Side-chain swaps in a minibinder against a Diabrotica C-type lectin domain-containing protein

Target, the C-type lectin domain-containing protein from Diabrotica: MTNTNSVFLFLCVLIWKENPVEGNKNLPGNLITFGDSQYFIADIFHGCWWEAWAHCKSLNMNLVSIESEQENNFLYQKMKERYGNGPEYGFWTAGAKEQNRWVWKNTGRPITYYNWYPNQPDNTGSRIEMIYNGLTGLRWKALYEHYIGLRAVCEIGL

Starting minibinder: DDDDLPLVQLEKMSDADLVTFYMRLRALRRAYREYLAAKKTSGARARAAHAELLRRFDEAFGSDDLKPFFSKRFVRANRGFLESL

The two are predicted to dock like this:
């Protein structure tokens, strides 16, 4: 049985320390620009992948797609400015496994640039999280889509 | 069989439906936290907050627009839990 079949799993989400209401649909104050994209690091948001997807859509943005090393390095540096050498933080991305292939779900395009942790993906999850570590970088793991407690990064093209 | 169906069919929701559901879930969570706070103050405020909690649950899971995405077993069990509070 999966964790998603528990009738009380959903109620545990109700008692989870909750996201503040982010009412500004016209983009929050800490937008970050790289190339033709703007990014919002939703570090106050915490939820499962589907909640992160909906959260970004509610801001008229998408969960982030990381299509190059330069983009990954840019986000890492912005996170390092924000978090320093603090604890690790996990962030949802638009990466999803469909028909045994990894795609950016917002476009359906196959993923060609990867930044997996060693021994990842390990077939335990169908979504991509990126994990900020102030000493080692911003690297990826596969994660179960209903895992609760990750942050999110949203993106919109200019 | 109904027992084999997913409890919540999120992958079948459109983006608009997911945003609607997400917003209703946020309101429901807020109502639950307000209920917990009201229990510490007075019975009248607790009863009012409990009624609002049930209303927000029905809005999130019982409205015609999203109701088909949830199994009846999941909705009944969780509503029953909230009713018993």
């Amino acid at each position: 049985m999966t964790n998603t079949n528990s009738v009380f799993l959903f109620l545990c989400v109700l008692i989870w320390k909750e996201n503040p209401v982010e009412g500004n649909k016209n983009l929050p104050g800490n937008l970050i620009t790289f190339g033709d994209s703007q990014y919002f690091i939703a570090d106050i948001f915490h939820g499962c992948w589907w909640e992160a997807w909906a959260h970004c859509k509610s801001l008229n943005m998408n969960l982030v797609s990381i299509e190059s090393e330069q983009e990954n390095n840019f986000l890492y540096q912005k996170m390092k400015e924000r978090y320093g050498n603090g604890p690790e933080y996990g962030f949802w991305t638009a990466g999803a496994k469909e028909q045994n292939r990894w795609v950016w779900k917002n476009t359906g395009r196959p993923i060609t640039y990867y930044n997996w942790y060693p021994n990842q993906p390990d077939n335990t999850g169908s979504r991509i999280e990126m994990i900020y570590n102030g000493l080692t970088g911003l690297r990826w793991k596969a994660l179960y889509e209903h895992y609760i407690g990750l942050r999110a990064v949203c993106e919109i093209g200019l | 069989d109904d027992d084999d169906l997913p409890l919540v069919q999120l992958e079948k929701m459109s983006d608009a439906d997911l945003v609607t559901f997400y917003m209703r879930l946020r309101a429901l969570r807020r109502a639950y936290r307000e209920y917990l706070a009201a229990k510490k103050t007075s019975g009248a405020r607790a009863r009012a907050a409990h009624a609002e909690l049930l209303r927000r649950f029905d809005e999130a899971f019982g409205s015609d627009d999203l109701k088909p995405f949830f199994s009846k077993r999941f909705v009944r069990a969780n509503r029953g839990f909230l009713e018993s509070l």

All structures and binding outcomes described here are computed predictions, not measurements.

Candidate 1. What does V19K+R29Y, in the binder's first helix, do to the starting design? Result: The pair is predicted to be strongly deleterious, so the starting design remains the parent sequence. Binder Val19 originally rests against target Lys57 and Ser58, while binder Arg29 contacts target Val13 and forms a salt bridge with Glu51. The candidate cannot be placed reliably on the target. Repulsion between the two lysines and loss of the salt bridge are both plausible causes.

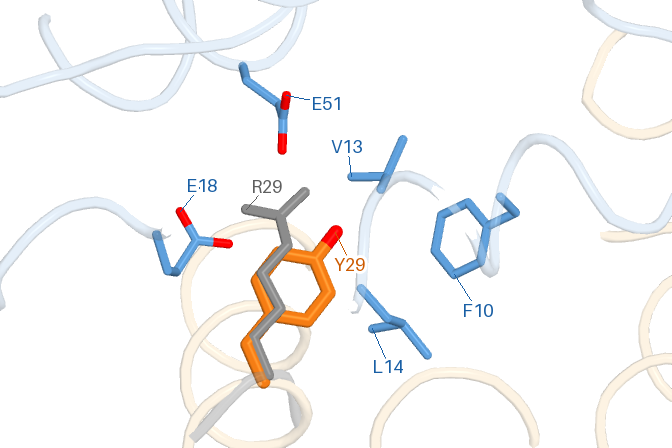
R29Y, with the candidate laid onto the parent's pose, showing the old side chain in gray, the new one in orange, and target residues including Val13, Glu18 and Glu51 in blue. Dashes in these pictures mark polar contacts in a single prediction; only those that persist from model to model count as bonds in the text.

Candidate 2. How does L18Y+R26V, also in the first helix, fare? Result: It is expected to reduce affinity sharply and is dropped. In the parent, binder Leu18 lies against target Trp50, and binder Arg26 only grazes target Val21 and Glu22. No dependable binding mode emerges after the swaps. Tyrosine may be too bulky beside the tryptophan, but its effect cannot be separated from the loss of arginine.

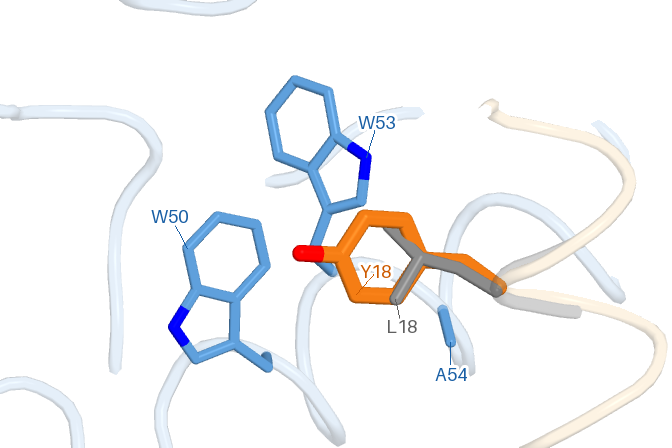
L18Y laid onto the parent's pose, beside target Trp50, Trp53 and Ala54.

Candidate 3. What follows from N78S in the third helix? Result: The swap is predicted to be neutral, and the parent sequence stays. Binder Asn78 just brushes target Val7, whereas the serine sits against target Phe10. One small polar residue replaces another, apparently trading contacts of similar worth.

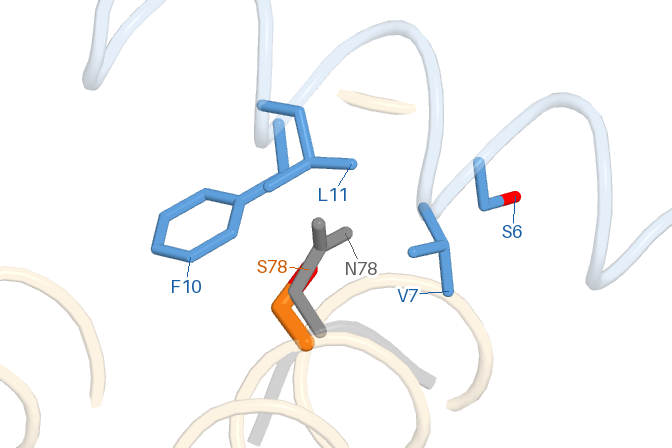
N78S with target Ser6, Val7, Phe10 and Leu11.

Candidate 4. What happens with L7P+Y32F, in the opening loop and first helix? Result: This pair is predicted to stabilize the complex, and the candidate becomes the parent sequence. Binder Leu7 contacts target Asn5, while the proline only skims target Ser6. Binder Phe32 keeps the tyrosine's contact with target Leu14, a nonpolar neighbor suited to a ring without a hydroxyl. Elsewhere, binder Arg30 gains a salt bridge to target Glu18, and binder Arg33 a hydrogen bond to the backbone of target Trp16. These additions may explain the gain, though neither swap can be credited alone.

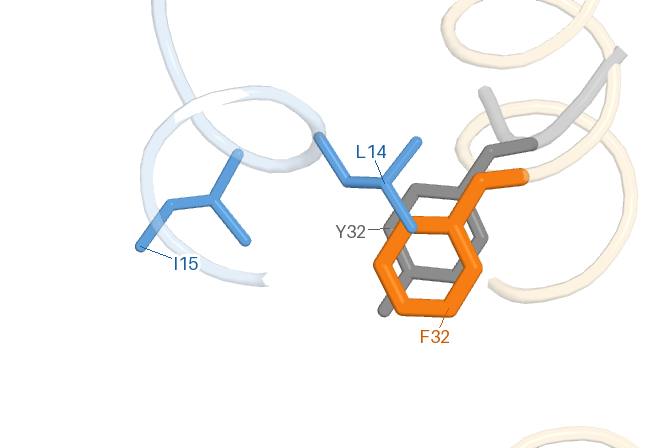
Y32F beside target Leu14 and Ile15.

Candidate 5. What is the effect of V19E, which puts a negative charge on the first helix? Result: It is predicted to be harmful and is not kept. Binder Val19 touches target Lys57 and Ser58, but the glutamate does not pair with that lysine. Instead the binder shifts, and its Glu19 meets target Trp50 and Trp53, hydrogen bonding to the latter. Binder Leu10 and Glu11 lose target Trp50, while binder Asp15 loses its hydrogen bond to target Trp53 and approaches the like charge of Glu98. The new contacts seem too little to repay this disruption.

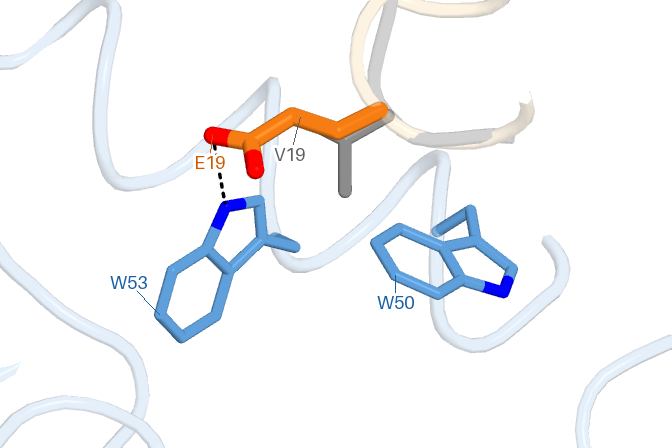
V19E near target Trp50 and Trp53, with the old binder laid onto the new pose.

Candidate 6. How does the complex respond to D15W, early in the first helix? Result: The swap is predicted to destabilize it severely and is discarded. Binder Asp15 hydrogen bonds to target Trp53 and forms a salt bridge with Lys57. With tryptophan there, the binder's placement becomes uncertain, probably because a large neutral ring can replace neither interaction of the carboxylate.

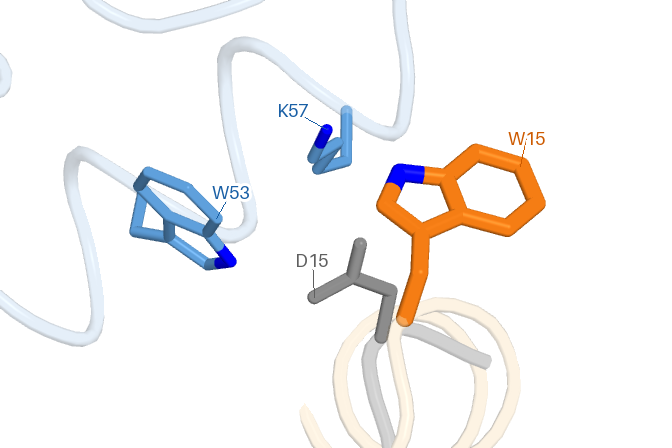
D15W with target Trp53 and Lys57.

Candidate 7. What comes of V19A+F32L, both in the first helix? Result: A large drop in affinity is expected, and the parent sequence stands. Binder Val19 contacts target Lys57 and Ser58, and binder Phe32 contacts target Leu14, but the candidate has no well-defined position on the target. Both swaps shrink a side chain, which may loosen the fit at two distant points on the helix.

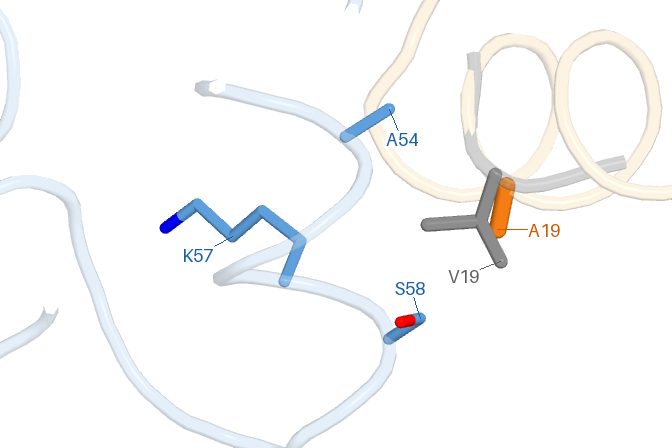
V19A laid onto the parent's pose, near target Ala54, Lys57 and Ser58.

Candidate 8. What about Y22R+N78D, in the first and third helices? Result: The combination is predicted to be very harmful and is set aside. Binder Tyr22 nestles among target Phe45, Glu51, Ala54 and His55, with a hydrogen bond to the histidine, and binder Asn78 now lies against target Val7 and Phe10. The candidate yields no trustworthy arrangement. Losing the aromatic ring could be responsible, as could placing a charge against nonpolar side chains.

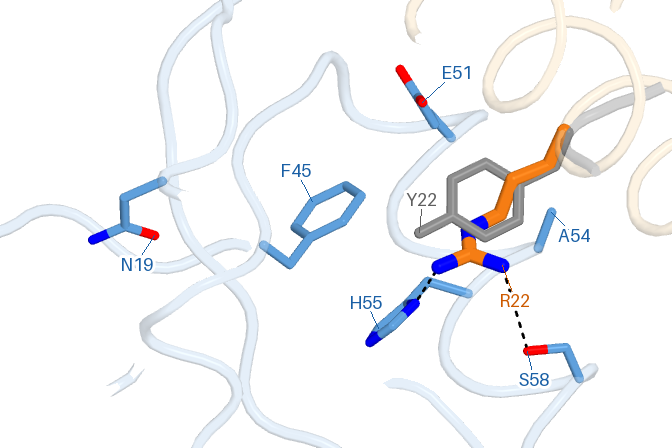
Y22R among target residues including Phe45, Glu51, Ala54 and His55.

Candidate 9. Where does F21Y+R33W, in the first helix, lead? Result: It is expected to enhance affinity, and both swaps enter the parent sequence. Binder position 21 has no consistent target contact before or after. Binder Arg33 hydrogen bonds to the backbone of target Ile15 and Trp16; the tryptophan keeps the Ile15 bond and adds close contact with Ile15 and Lys17. Binder Val19 also reaches target Ala54, and binder Arg26 and Arg29 settle against target Glu18, although binder Arg30 loses its salt bridge there. The broad indole surface is a likely contributor, but an indirect effect of F21Y remains possible.

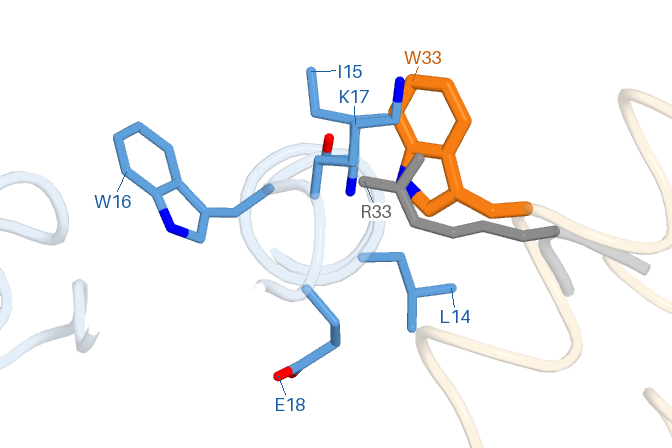
R33W beside the target stretch from Leu14 to Glu18.

Candidate 10. How does Y22S+N78M, in the first and third helices, compare? Result: It is predicted to be highly deleterious and is not adopted. Binder Ser22 makes only glancing contact with target Glu51 and Ala54, giving up the tyrosine's hold on Phe45 and His55. Binder Met78 keeps target Val7 and Phe10 and adds Leu11. The space left by the tyrosine probably outweighs anything the methionine offers.

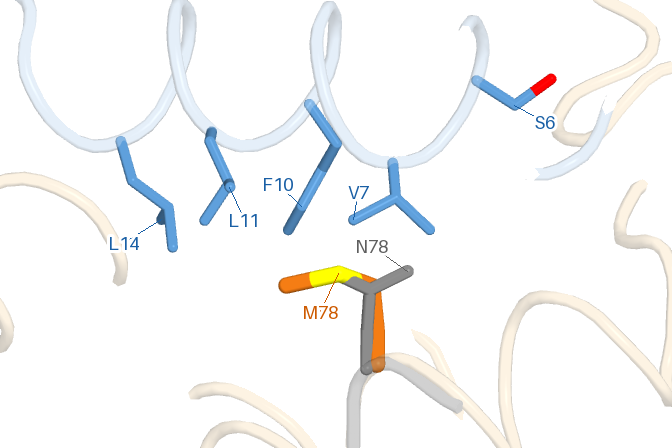
N78M with target Ser6, Val7, Phe10, Leu11 and Leu14.

Candidate 11. What does V19T+R26V do in the first helix? Result: The pair is predicted to destabilize the complex greatly, leaving the parent sequence in place. Binder Thr19, similar to valine in shape but more polar, retains target Ser58 and loses Ala54 and Lys57. Binder Val26 touches target Val21 in place of the arginine's salt bridge to Glu18, and binder Arg29 loses its bridge to that glutamate too. Removing both charge pairs may account for much of the damage, though the swaps are not separated.

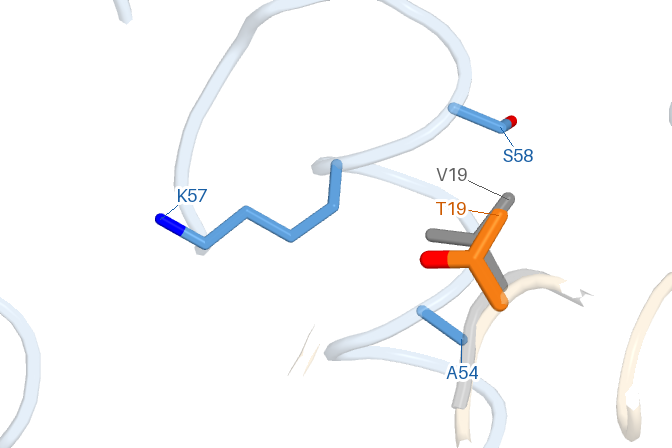
V19T with target Ala54, Lys57 and Ser58.

Candidate 12. What is the outcome of F81Y in the third helix? Result: It is predicted to be harmless, with no clear gain, and is not carried forward. Either ring at binder position 81 lies against target Val7 and Leu11, suggesting that the ring supplies the contact and the hydroxyl adds little.

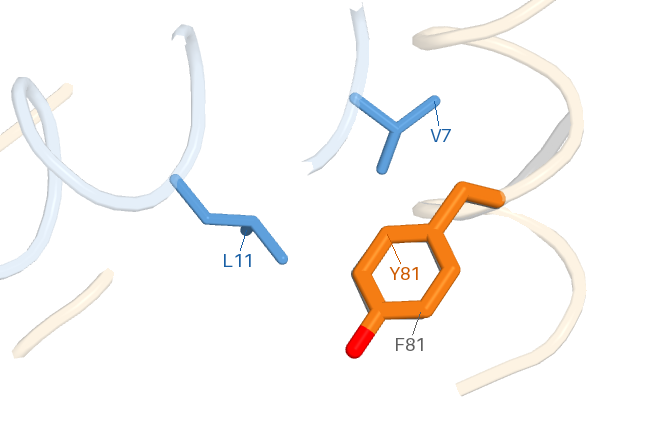
F81Y beside target Val7 and Leu11.

Candidate 13. How does R29N+W33V, in the first helix, turn out? Result: It is expected to reduce affinity greatly and is rejected. Binder Arg29 forms salt bridges with target Glu18 and Glu51 and hydrogen bonds to the backbone of Val13, whereas asparagine keeps only the contact with Leu14. Binder Val33 loses the tryptophan's hold on target Ile15 and Lys17. The binder also shifts, drawing its Phe61 and Phe74 away from target Phe10. Both replacements appear too short to reach the former partners.

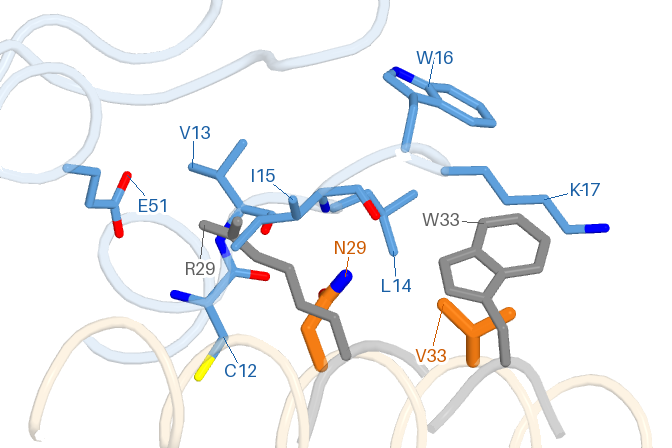
R29N+W33V with target residues Cys12 through Lys17 and Glu51.

Candidate 14. What does L10F bring about in the opening loop? Result: The swap is predicted to be beneficial and joins the parent sequence. Binder Leu10 contacts only target Trp50, while phenylalanine spans both Trp50 and His146. Binder Leu25 also gains contact with target Glu51. The larger, flat side chain plausibly fits these two aromatic neighbors better.

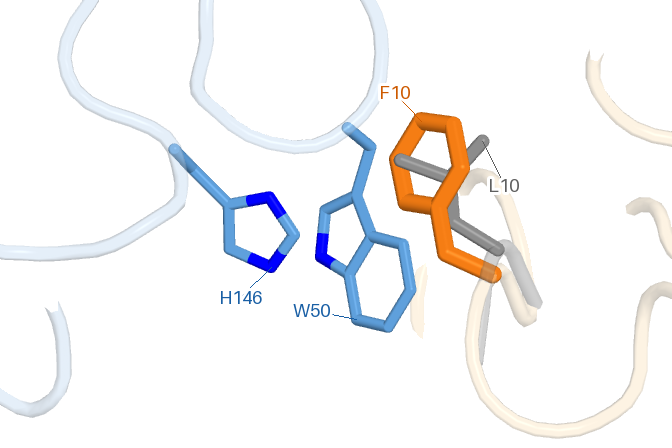
L10F with target Trp50 and His146.

Candidate 15. What happens when the first helix carries D15S+L28F? Result: The swaps are predicted to be strongly harmful and are left behind. Binder Ser15 preserves the hydrogen bond to target Trp53 but loses the salt bridge to Lys57. Binder position 28 moves from target Phe10 and Leu14 to Ile15, and binder Leu25 loses target Val13 and Glu51. The missing charge, the bulkier ring or both may be to blame.

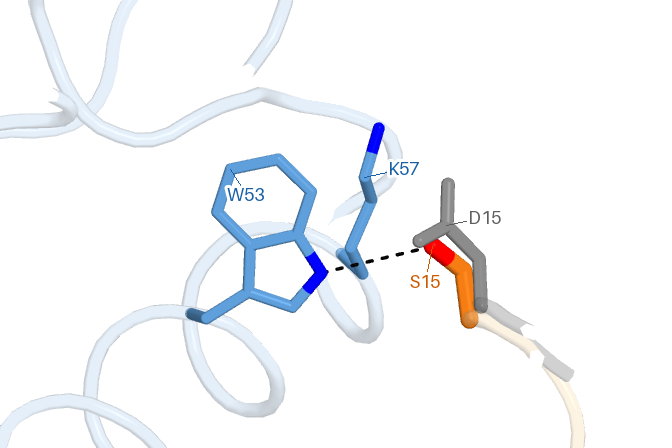
D15S beside target Trp53 and Lys57.

Candidate 16. What does R29N do by itself? Result: It is predicted to be deleterious, and the parent sequence is retained. Binder Asn29 touches target Ile15 but lacks the arginine's salt bridges to Glu18 and Glu51 and its backbone hydrogen bond to Val13. Binder Arg26 loses target Glu18 as well, so the long, charged residue at position 29 seems to support its neighbors. The penalty is smaller than for R29N+W33V, hinting that W33V adds harm, although the parents differ.

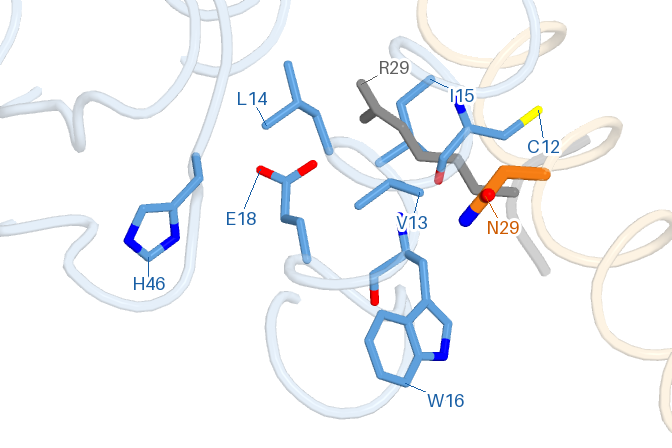
R29N among target residues including Val13, Leu14, Ile15 and Glu18.

The best design is candidate 14, which carries L7P+L10F+F21Y+Y32F+R33W and is predicted to form a much more stable complex than the starting design.

Final minibinder: DDDDLPPVQFEKMSDADLVTYYMRLRALRRAFWEYLAAKKTSGARARAAHAELLRRFDEAFGSDDLKPFFSKRFVRANRGFLESL

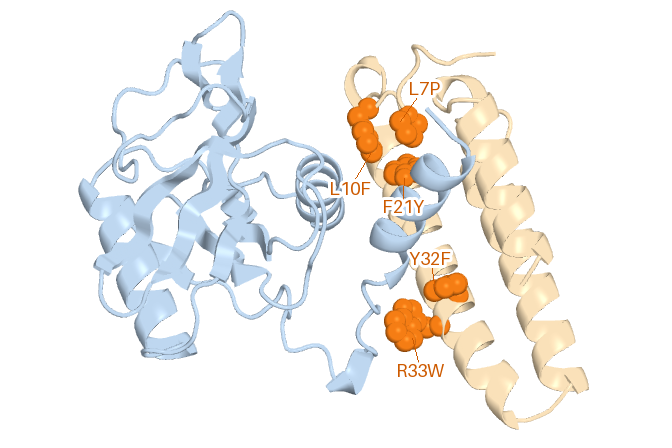
The whole final complex, with the target in pale blue, the binder in pale orange and the side chains that differ from the start as orange spheres.

What does this target want from a binder? The predictions favor a first helix with well-placed charges: an acidic Asp15 for target Trp53 and Lys57, and a long, basic Arg29 for target Glu18 and Glu51. Between them, they favor a compact, nonpolar binder Val19 beside target Lys57 and Ser58. Binder Leu18, Tyr22, Arg26 and Leu28 also look worth keeping, especially the well-surrounded tyrosine ring, although the evidence for each comes from paired swaps.

On either side of this center, the predictions favor aromatic residues: binder Phe10 against target Trp50 and His146 and, less certainly, binder Phe32 and Trp33 along target Leu11, Leu14, Ile15 and Lys17. Phenylalanines from the binder's other helices cover target Val7, Phe10 and Leu11, and the conservative swaps N78S and F81Y are tolerated there. The changes to avoid, by these predictions, are removing the salt bridges, putting a charge at binder position 19, and shrinking the first helix's contact residues.